The target is a bacterial four-helix bundle protein.

Target sequence: MTKSNYDLEKRTTEFSEDMIVFLKTIKKDMINMPLISQLIRSATSIGANYFEANGACSQKDFKNKIAICKKEARETKYWLQLIAKSNPDEKEKCLKFWKEAQELTLIFSKIIITIDKK

Starting minibinder sequence: SDEEVEKLKEKFAAALAKLREVLKRSKEPSEEGAEEFASVWSDIADMAERVKEIMKASGEFSEDDKEFLESLLKWKYYVQQILFYFIIVLVQ

Predicted structure:
């Protein structure tokens, strides 16, 4: 039925896993460490809040959790831009993650808009 | 309260009939199809929320009410998967 690309639970989990692997390769210095901390928090929060949305008690609660997923995906794009700036050799990988975070942002936005129209 | 649950069961049957019609019409992702699946999703979600409220308020619930809630949640999740598939395709 649905490809793995259309399974948001799996997709957001894989995003978090791939991000963890990537961030382990980034140089650990006094500038990068705070940026890595922010990026890992926001990136993993996307999937965590999506899990919460699937267990929501109400439609309002579900929509609020999806809104948080969207916010975290947008924030993840920002930290990726800063990581890329601080680590130019990693620019290509940062762009790949940035594009996925952008797609997730658009998907979550569309979910909210579509449910609101009902 | 027993009357309210019976009315919700009637609404659920109607929602499933609508879902069948939307499935026949919406073979490929479209904005209209996504909106129709979202409407069915919202109706089922509201019914599930209402059944939970009734069960909590009574403090006592029958096995039939538990089974009804389980059915509402299973169908909500099924419609959700179709809705998200449509949305993901439309975003890409």
């Amino acid at each position: 039925m649905t490809k793995s690309n259309y399974d948001l639970e799996k997709r957001t989990t894989e995003f978090s896993e791939d991000m963890i692997v990537f961030l382990k390769t980034i140089k650990k210095d006094m500038i990068n460490m705070p940026l890595i901390s922010q990026l890992i928090r926001s990136a993993t929060s996307i999937g965590a809040n999506y899990f919460e949305a699937n267990g929501a008690c109400s439609q309002k609660d579900f929509k609020n959790k999806i809104a948080i997923c969207k916010k975290e995906a947008r924030e993840t794009k920002y930290w990726l831009q800063l990581i890329a700036k601080s680590n130019p050799d990693e620019k290509e990988k940062c762009l790949k993650f940035w594009k996925e975070a952008q797609e997730l942002t658009l998907i979550f936005s569309k979910i909210i808009i579509t449910i609101d129209k009902k | 309260s027993d009357e309210e649950v019976e009315k919700l069961k009637e609404k659920f049957a109607a929602a499933l009939a609508k879902l069948r019609e939307v499935l026949k019409r919406s073979k490929e992702p479209s904005e209209e199809g996504a909106e129709e699946f979202a409407s069915v999703w919202s109706d089922i979600a509201d019914m599930a929320e209402r059944v939970k409220e009734i069960m909590k308020a009574s403090g006592e619930f029958s096995e039939d009410d538990k089974e009804f809630l389980e059915s509402l949640l299973k169908w909500k999740y099924y419609v959700q998967q179709i809705l998200f598939y449509f949305i993901i395709v439309l975003v890409q």

All structures and binding outcomes described here are computer predictions, not measurements.

## Trial 1

The starting binder, the first working design, receives A34L, E49L and L83I. Its Glu49 rests against target Ser58, while Ala34 grazes target Thr114 and Leu83 grazes Thr114 and Ile115. Predicted affinity falls sharply, and the mutations are dropped. Leu34 now packs against target Thr114, but binder Ala38 loses that contact. Leu49 still meets Ser58, and Ile83 has no stable partner. Disturbed packing around Thr114 may contribute.

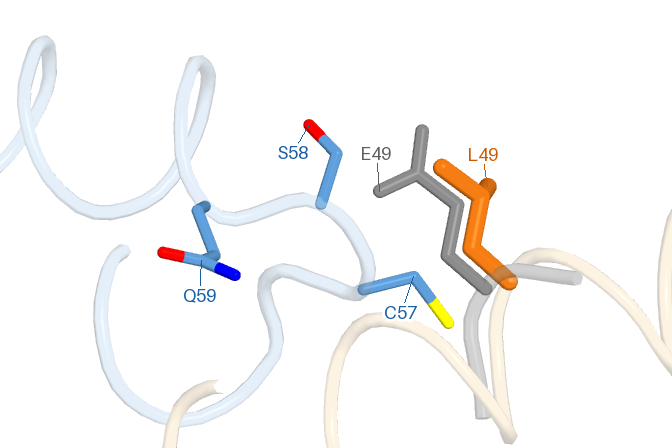
E49L beside target Cys57, Ser58 and Gln59, with the old side chain gray, the new one orange and target residues blue. These views use one predicted model apiece and draw its polar contacts as dashes; the text goes by what most predictions agree on, which may be fewer bonds.

## Trial 2

E31L accompanies A34M and L83I. Binder Glu31 forms a salt bridge with target Lys110, and the other two residues lie at the edge of Thr114. The result is a large fall in predicted affinity. Leu31 only brushes Lys110, Met34 and Ile83 make marginal contact, and binder Ser42 and Asp46 lose their hydrogen bonds to target Gln59. Polar interactions appear to be traded for little new packing.

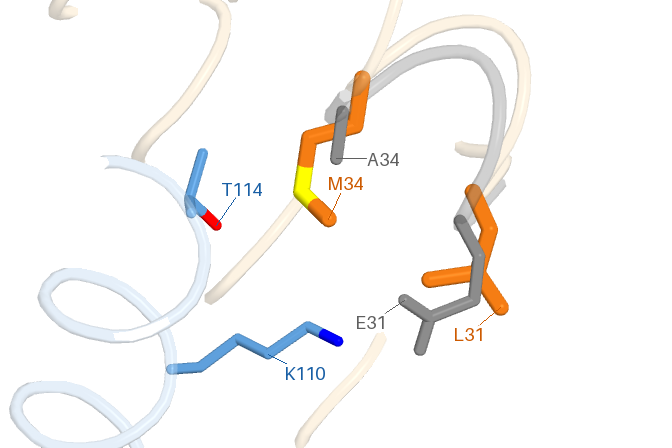
E31L and A34M near target Lys110 and Thr114.

## Trial 3

K76Y, L83Y and I88Y place tyrosines along binder helix 3. Ile88 sits against target Tyr6, Leu8 and Ile107, whereas Lys76 only skims Ala56, and Leu83 Thr114 and Ile115. Predicted affinity falls steeply. The variant cannot be placed reliably on the target, so its contacts are unknown. One possibility is that tyrosine is too bulky for the hydrophobic site of Ile88.

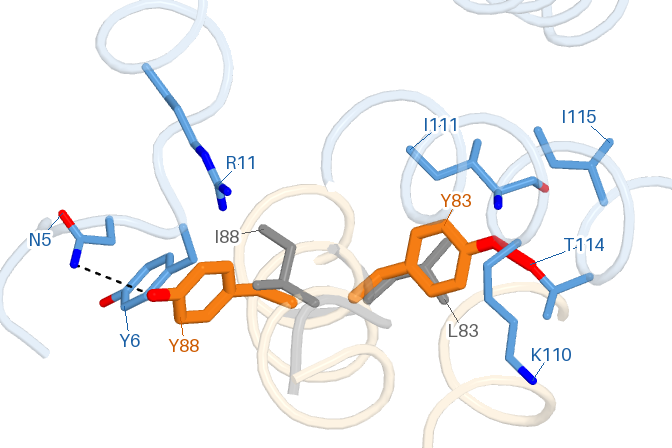
I88Y and L83Y with target residues including Tyr6, Ile111 and Thr114.

## Trial 4

Here I88Y is combined with A34N and Q80S. Binder Gln80 hydrogen-bonds to target Asn54 and leans on Phe62, Ile88 occupies its hydrophobic site, and Ala34 is peripheral. Predicted affinity falls far below that of the working design, and no dependable binding mode emerges. Suspicion again rests on Tyr88, although serine may also be too short to replace Gln80.

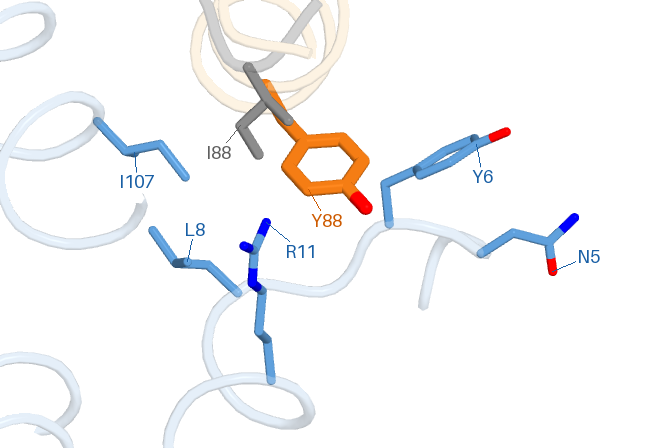
I88Y among target Asn5, Tyr6, Leu8, Arg11 and Ile107.

## Trial 5

S39N, D46Y and E49N alter binder helix 2, where Ser39 grazes target Lys118, Asp46 hydrogen-bonds to Gln59 and Glu49 meets Ser58. Predicted affinity falls. Asn39 packs against Lys118 and Asn49 bonds to the backbone of target Cys57, but Tyr46 finds no lasting contact. The new interactions may not make up for the lost bond to Gln59.

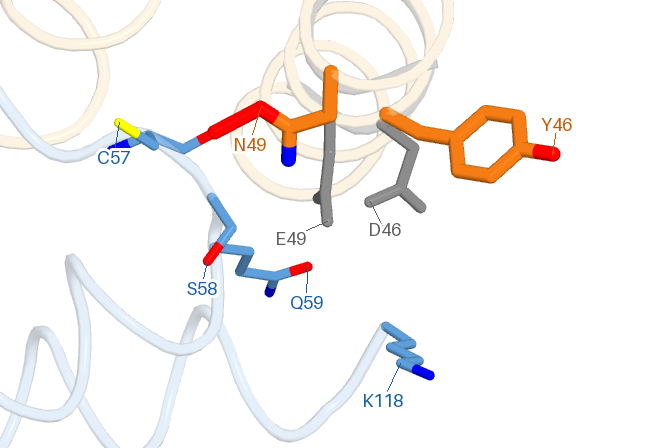
E49N and D46Y near target Cys57, Ser58, Gln59 and Lys118.

## Trial 6

The mutations are E31P, I88L and Q92E. Binder Glu31 pairs with target Lys110, Ile88 contacts Tyr6, Leu8 and Ile107, and the terminal Gln92 lightly touches Asn5, Tyr6, Arg11 and Glu103. A large fall in predicted affinity follows, with the binder's placement uncertain. Proline cannot form the salt bridge and may disturb helix 2, and leucine branches differently from isoleucine, but the contributions cannot be separated.

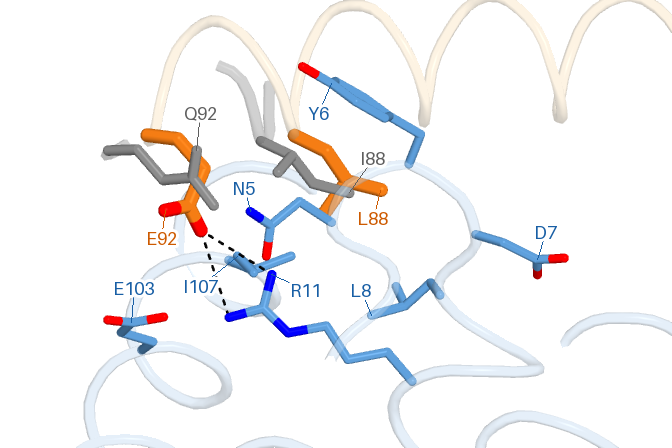
I88L and Q92E with target residues including Tyr6, Leu8, Arg11 and Glu103.

## Trial 7

F84Y, Y85R and I87E change binder helix 3. Phe84 contacts target Leu8, Tyr50, Phe62 and Ile111, Tyr85 lies against target Tyr6, and Ile87 meets target Lys110, Ile111 and Thr114. Predicted affinity falls heavily, and the modelled complex is unreliable. Burying a glutamate beside Ile111 is a plausible cost, though the other mutations may add to it.

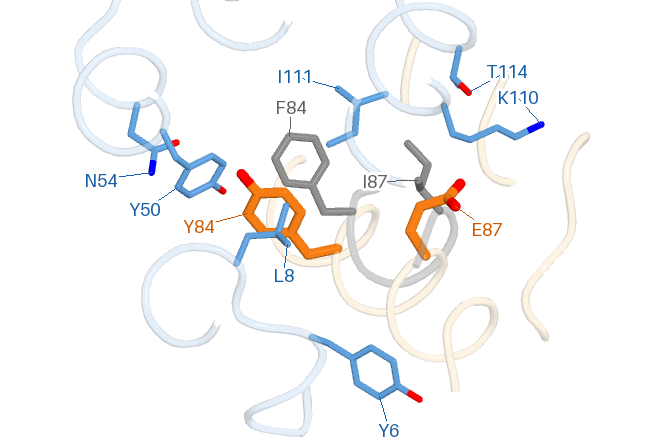
F84Y and I87E, overlaid on the working design's pose, near target Leu8, Tyr50, Ile111 and Thr114.

## Trial 8

E31A, S39N and K76N replace the binder's partner for target Lys110 and residues that skim target Lys118 and Ala56. Predicted affinity falls. None of the new side chains holds a stable contact, and the salt bridge from binder Glu35 to target Lys117 also disappears, along with some helix 2 packing. Losing both charge pairs probably loosens this helix.

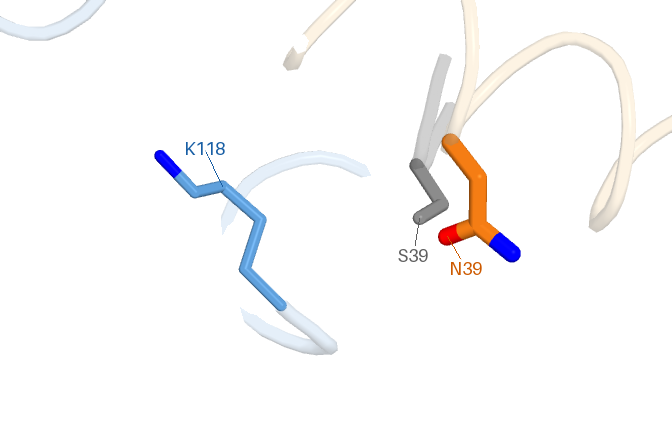
S39N beside target Lys118.

## Trial 9

S39R is tested with W41F and I87V. Binder Ser39 grazes target Lys118, Trp41 covers Gln59, Phe62 and Ile115, and Ile87 contacts Lys110, Ile111 and Thr114. Predicted affinity falls by a wide margin. Phe41 keeps the tryptophan's partners and Arg39 stays marginal, but Val87 no longer reaches Thr114, and binder Asp46 loses its bond to Gln59. The smaller side chains at 41 and 87 may fill the interface less completely.

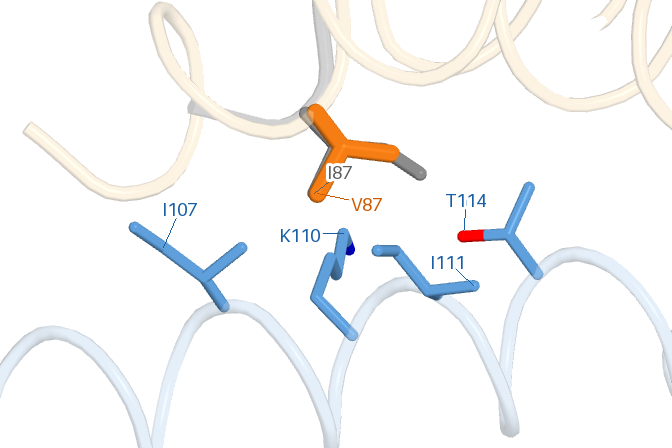
I87V against target Ile107, Lys110, Ile111 and Thr114.

## Trial 10

E31Q and E35N neutralize the binder glutamates paired with target Lys110 and Lys117, and S39R replaces the serine near Lys118. Predicted affinity is essentially unchanged, so the starting sequence remains the working design. Gln31 hydrogen-bonds to Lys110, binder Leu90 gains packing on the same lysine, and Asn35 and Arg39 make only glancing contacts. The salt bridges thus seem dispensable, perhaps provided that Lys110 keeps a polar partner.

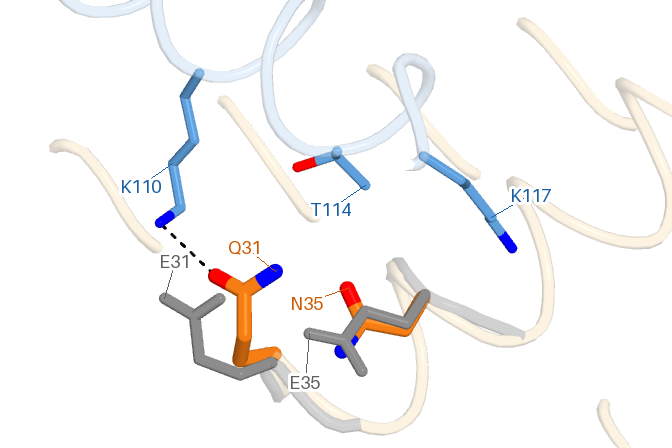
E35N and E31Q near target Lys110, Thr114 and Lys117.

## Trial 11

The binder receives S1G, E36Q and F84V. Ser1 and Glu36 have no stable contact with the target, whereas Phe84 lies among target Leu8, Tyr50, Phe62 and Ile111. Predicted affinity rises, and all three mutations enter the working design.

Val84 touches only Leu8. Elsewhere, binder Lys52 and Leu73 reach target Cys57, and Ser42 gains a backbone hydrogen bond to target Gln59, while Glu49 leaves Ser58. A smaller residue at 84 may let the helices settle differently, although its effect is not isolated from the other two mutations.

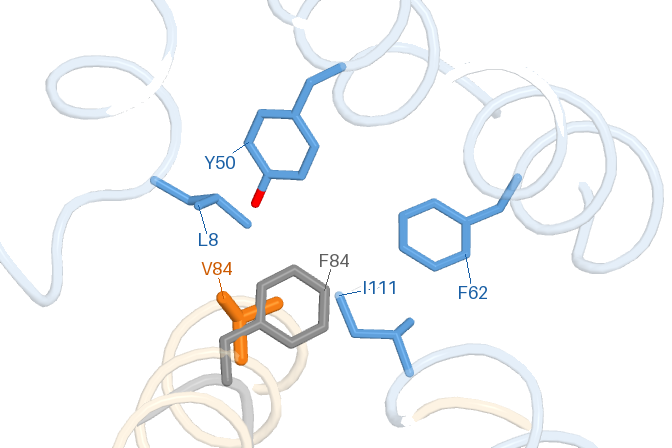
F84V among target Leu8, Tyr50, Phe62 and Ile111.

## Trial 12

K7A, W41H and F61Y are added. Of the original binder residues, only Trp41 engages the target, at Gln59, Phe62 and Ile115. Predicted affinity holds about level, and the mutations are not kept. His41 hydrogen-bonds to Gln59 and retains packing there and on Phe62, but not on Ile115. Binder Ala38 gains a backbone bond to Gln59 as Ser42 and Asp46 lose bonds to it, so gains and losses may cancel.

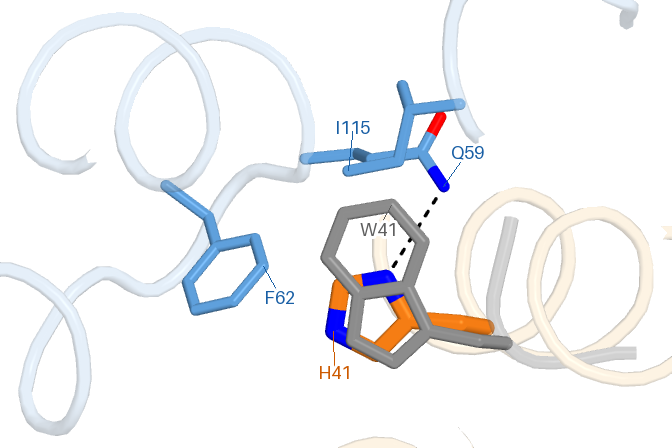
W41H beside target Gln59, Phe62 and Ile115.

## Trial 13

W41R, D46N and Y85R replace the same binder tryptophan, the aspartate bonded to target Gln59 and the tyrosine against target Tyr6. This time predicted affinity falls. Arg41 bonds to Gln59 but packs only against Phe62, Asn46 scarcely reaches Gln59, and Arg85 still meets Tyr6. A looser fit around Gln59 may be responsible, as may added positive charge near a lysine-rich target helix.

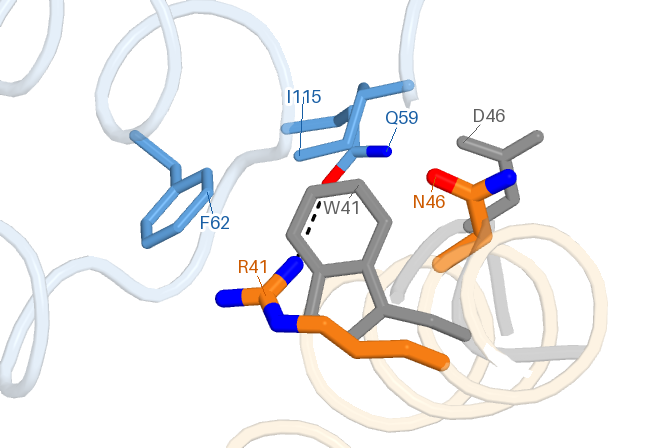
W41R and D46N near target Gln59, Phe62 and Ile115.

## Trial 14

D46L is combined with K76F and L83Y. Binder Asp46 bonds to target Gln59, Lys76 now bonds to the backbone of target Ala56 and rests on Cys57, and Leu83 skims Thr114 and Ile115. Predicted affinity falls. Phe76 spreads over target Ala56 to Ser58, and Tyr83 packs against Ile111, Thr114 and Ile115, bonding to both isoleucine backbones. Leu46, however, disengages. The hydrogen bonds lost at 46 and 76 may outweigh the added contact.

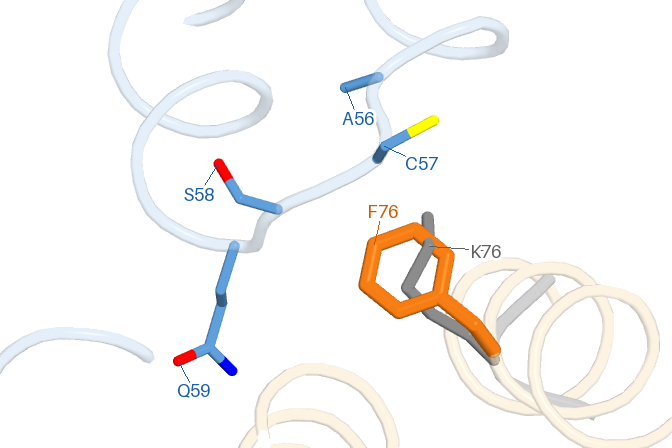
K76F beside target Ala56, Cys57, Ser58 and Gln59.

## Trial 15

W41H returns with K52I and V89F. Binder Trp41 covers target Gln59, Phe62 and Ile115, Lys52 meets Cys57, and Val89 touches Tyr6. Predicted affinity rises, and this variant becomes the working design.

His41 again bonds to Gln59, Phe89 lies against Tyr6, and Ile52 only brushes Cys57. Binder Ala38 gains a backbone bond to Gln59 and packing on Ile115, while Ser42 loses its bonds to Gln59 and Glu35 its salt bridge. Because W41H brought no gain alongside other mutations, Phe89 or Ile52 probably contributes, with aromatic packing on Tyr6 a plausible explanation.

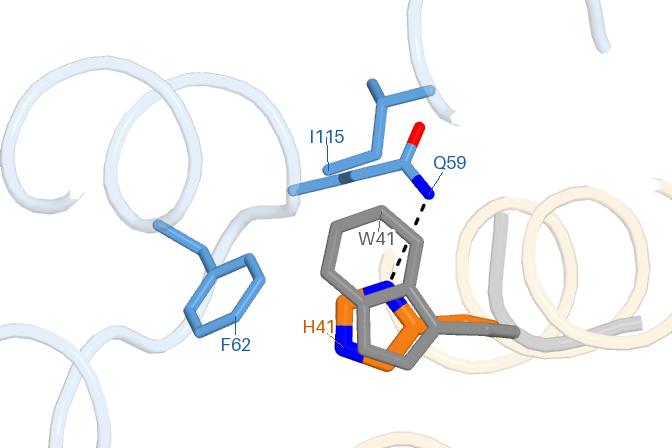
W41H with target Gln59, Phe62 and Ile115.

## Trial 16

E49D and Y85W accompany the reversion F89V. Binder Glu49 rests on target Ser58, and Tyr85 and Phe89 both contact target Tyr6. Predicted affinity falls, and the working design stands. Each new residue keeps its predecessor's partner, but binder Gln92 loses a hydrogen bond to Tyr6, even as Glu35 regains its salt bridge. The result fits a preference for phenylalanine at 89 without establishing it.

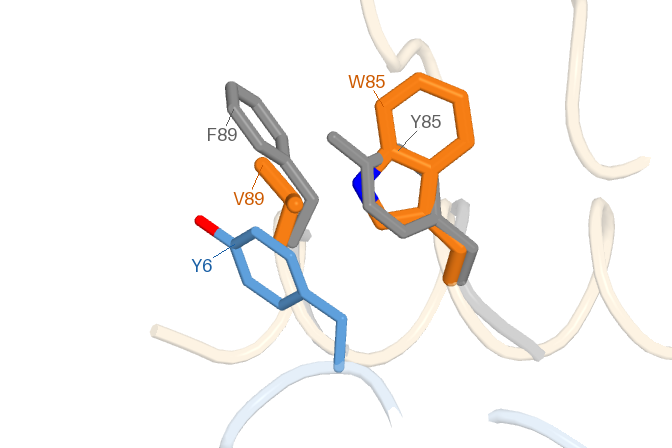
Y85W and F89V beside target Tyr6.

## Final design and target preferences

The best design comes from trial 15 and carries S1G, E36Q, W41H, K52I, F84V and V89F. Its predicted affinity is far above that of the starting binder, and its interface is modelled with confidence.

Final sequence: GDEEVEKLKEKFAAALAKLREVLKRSKEPSEEGAEQFASVHSDIADMAERVIEIMKASGEFSEDDKEFLESLLKWKYYVQQILVYFIIFLVQ

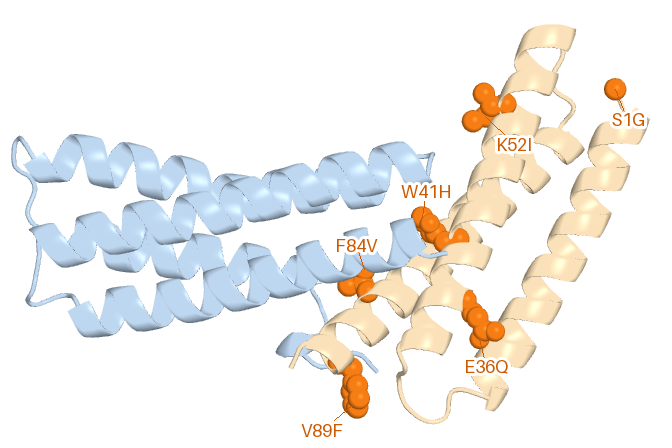
The final complex, with the target pale blue, the binder pale orange and side chains that differ from the start as orange spheres.

The predictions favor a hydrophobic face on binder helix 3, with Ile87, Ile88 and Val91 covering the patch around target Leu8, Ile107 and Ile111. They favor a small nonpolar residue at 84, and Tyr85, Phe89 and a hydrogen-bonding Gln92 around target Tyr6.

The neighboring target region appears to suit polar partners: binder His41 for Gln59 (tryptophan also serves), Lys76 for the Ala56 backbone and Gln80 for Asn54. Target Lys110 accepts glutamate or glutamine at binder position 31.

Since mutations were always tested in groups, the changes to avoid are inferred. Predicted affinity falls in every variant that replaces binder Ile87, Ile88, Leu83, Tyr85, Lys76 or Asp46, or makes position 31 nonpolar. Extra bulk gained at the expense of existing hydrogen bonds at 46 or 76 is likewise disfavored.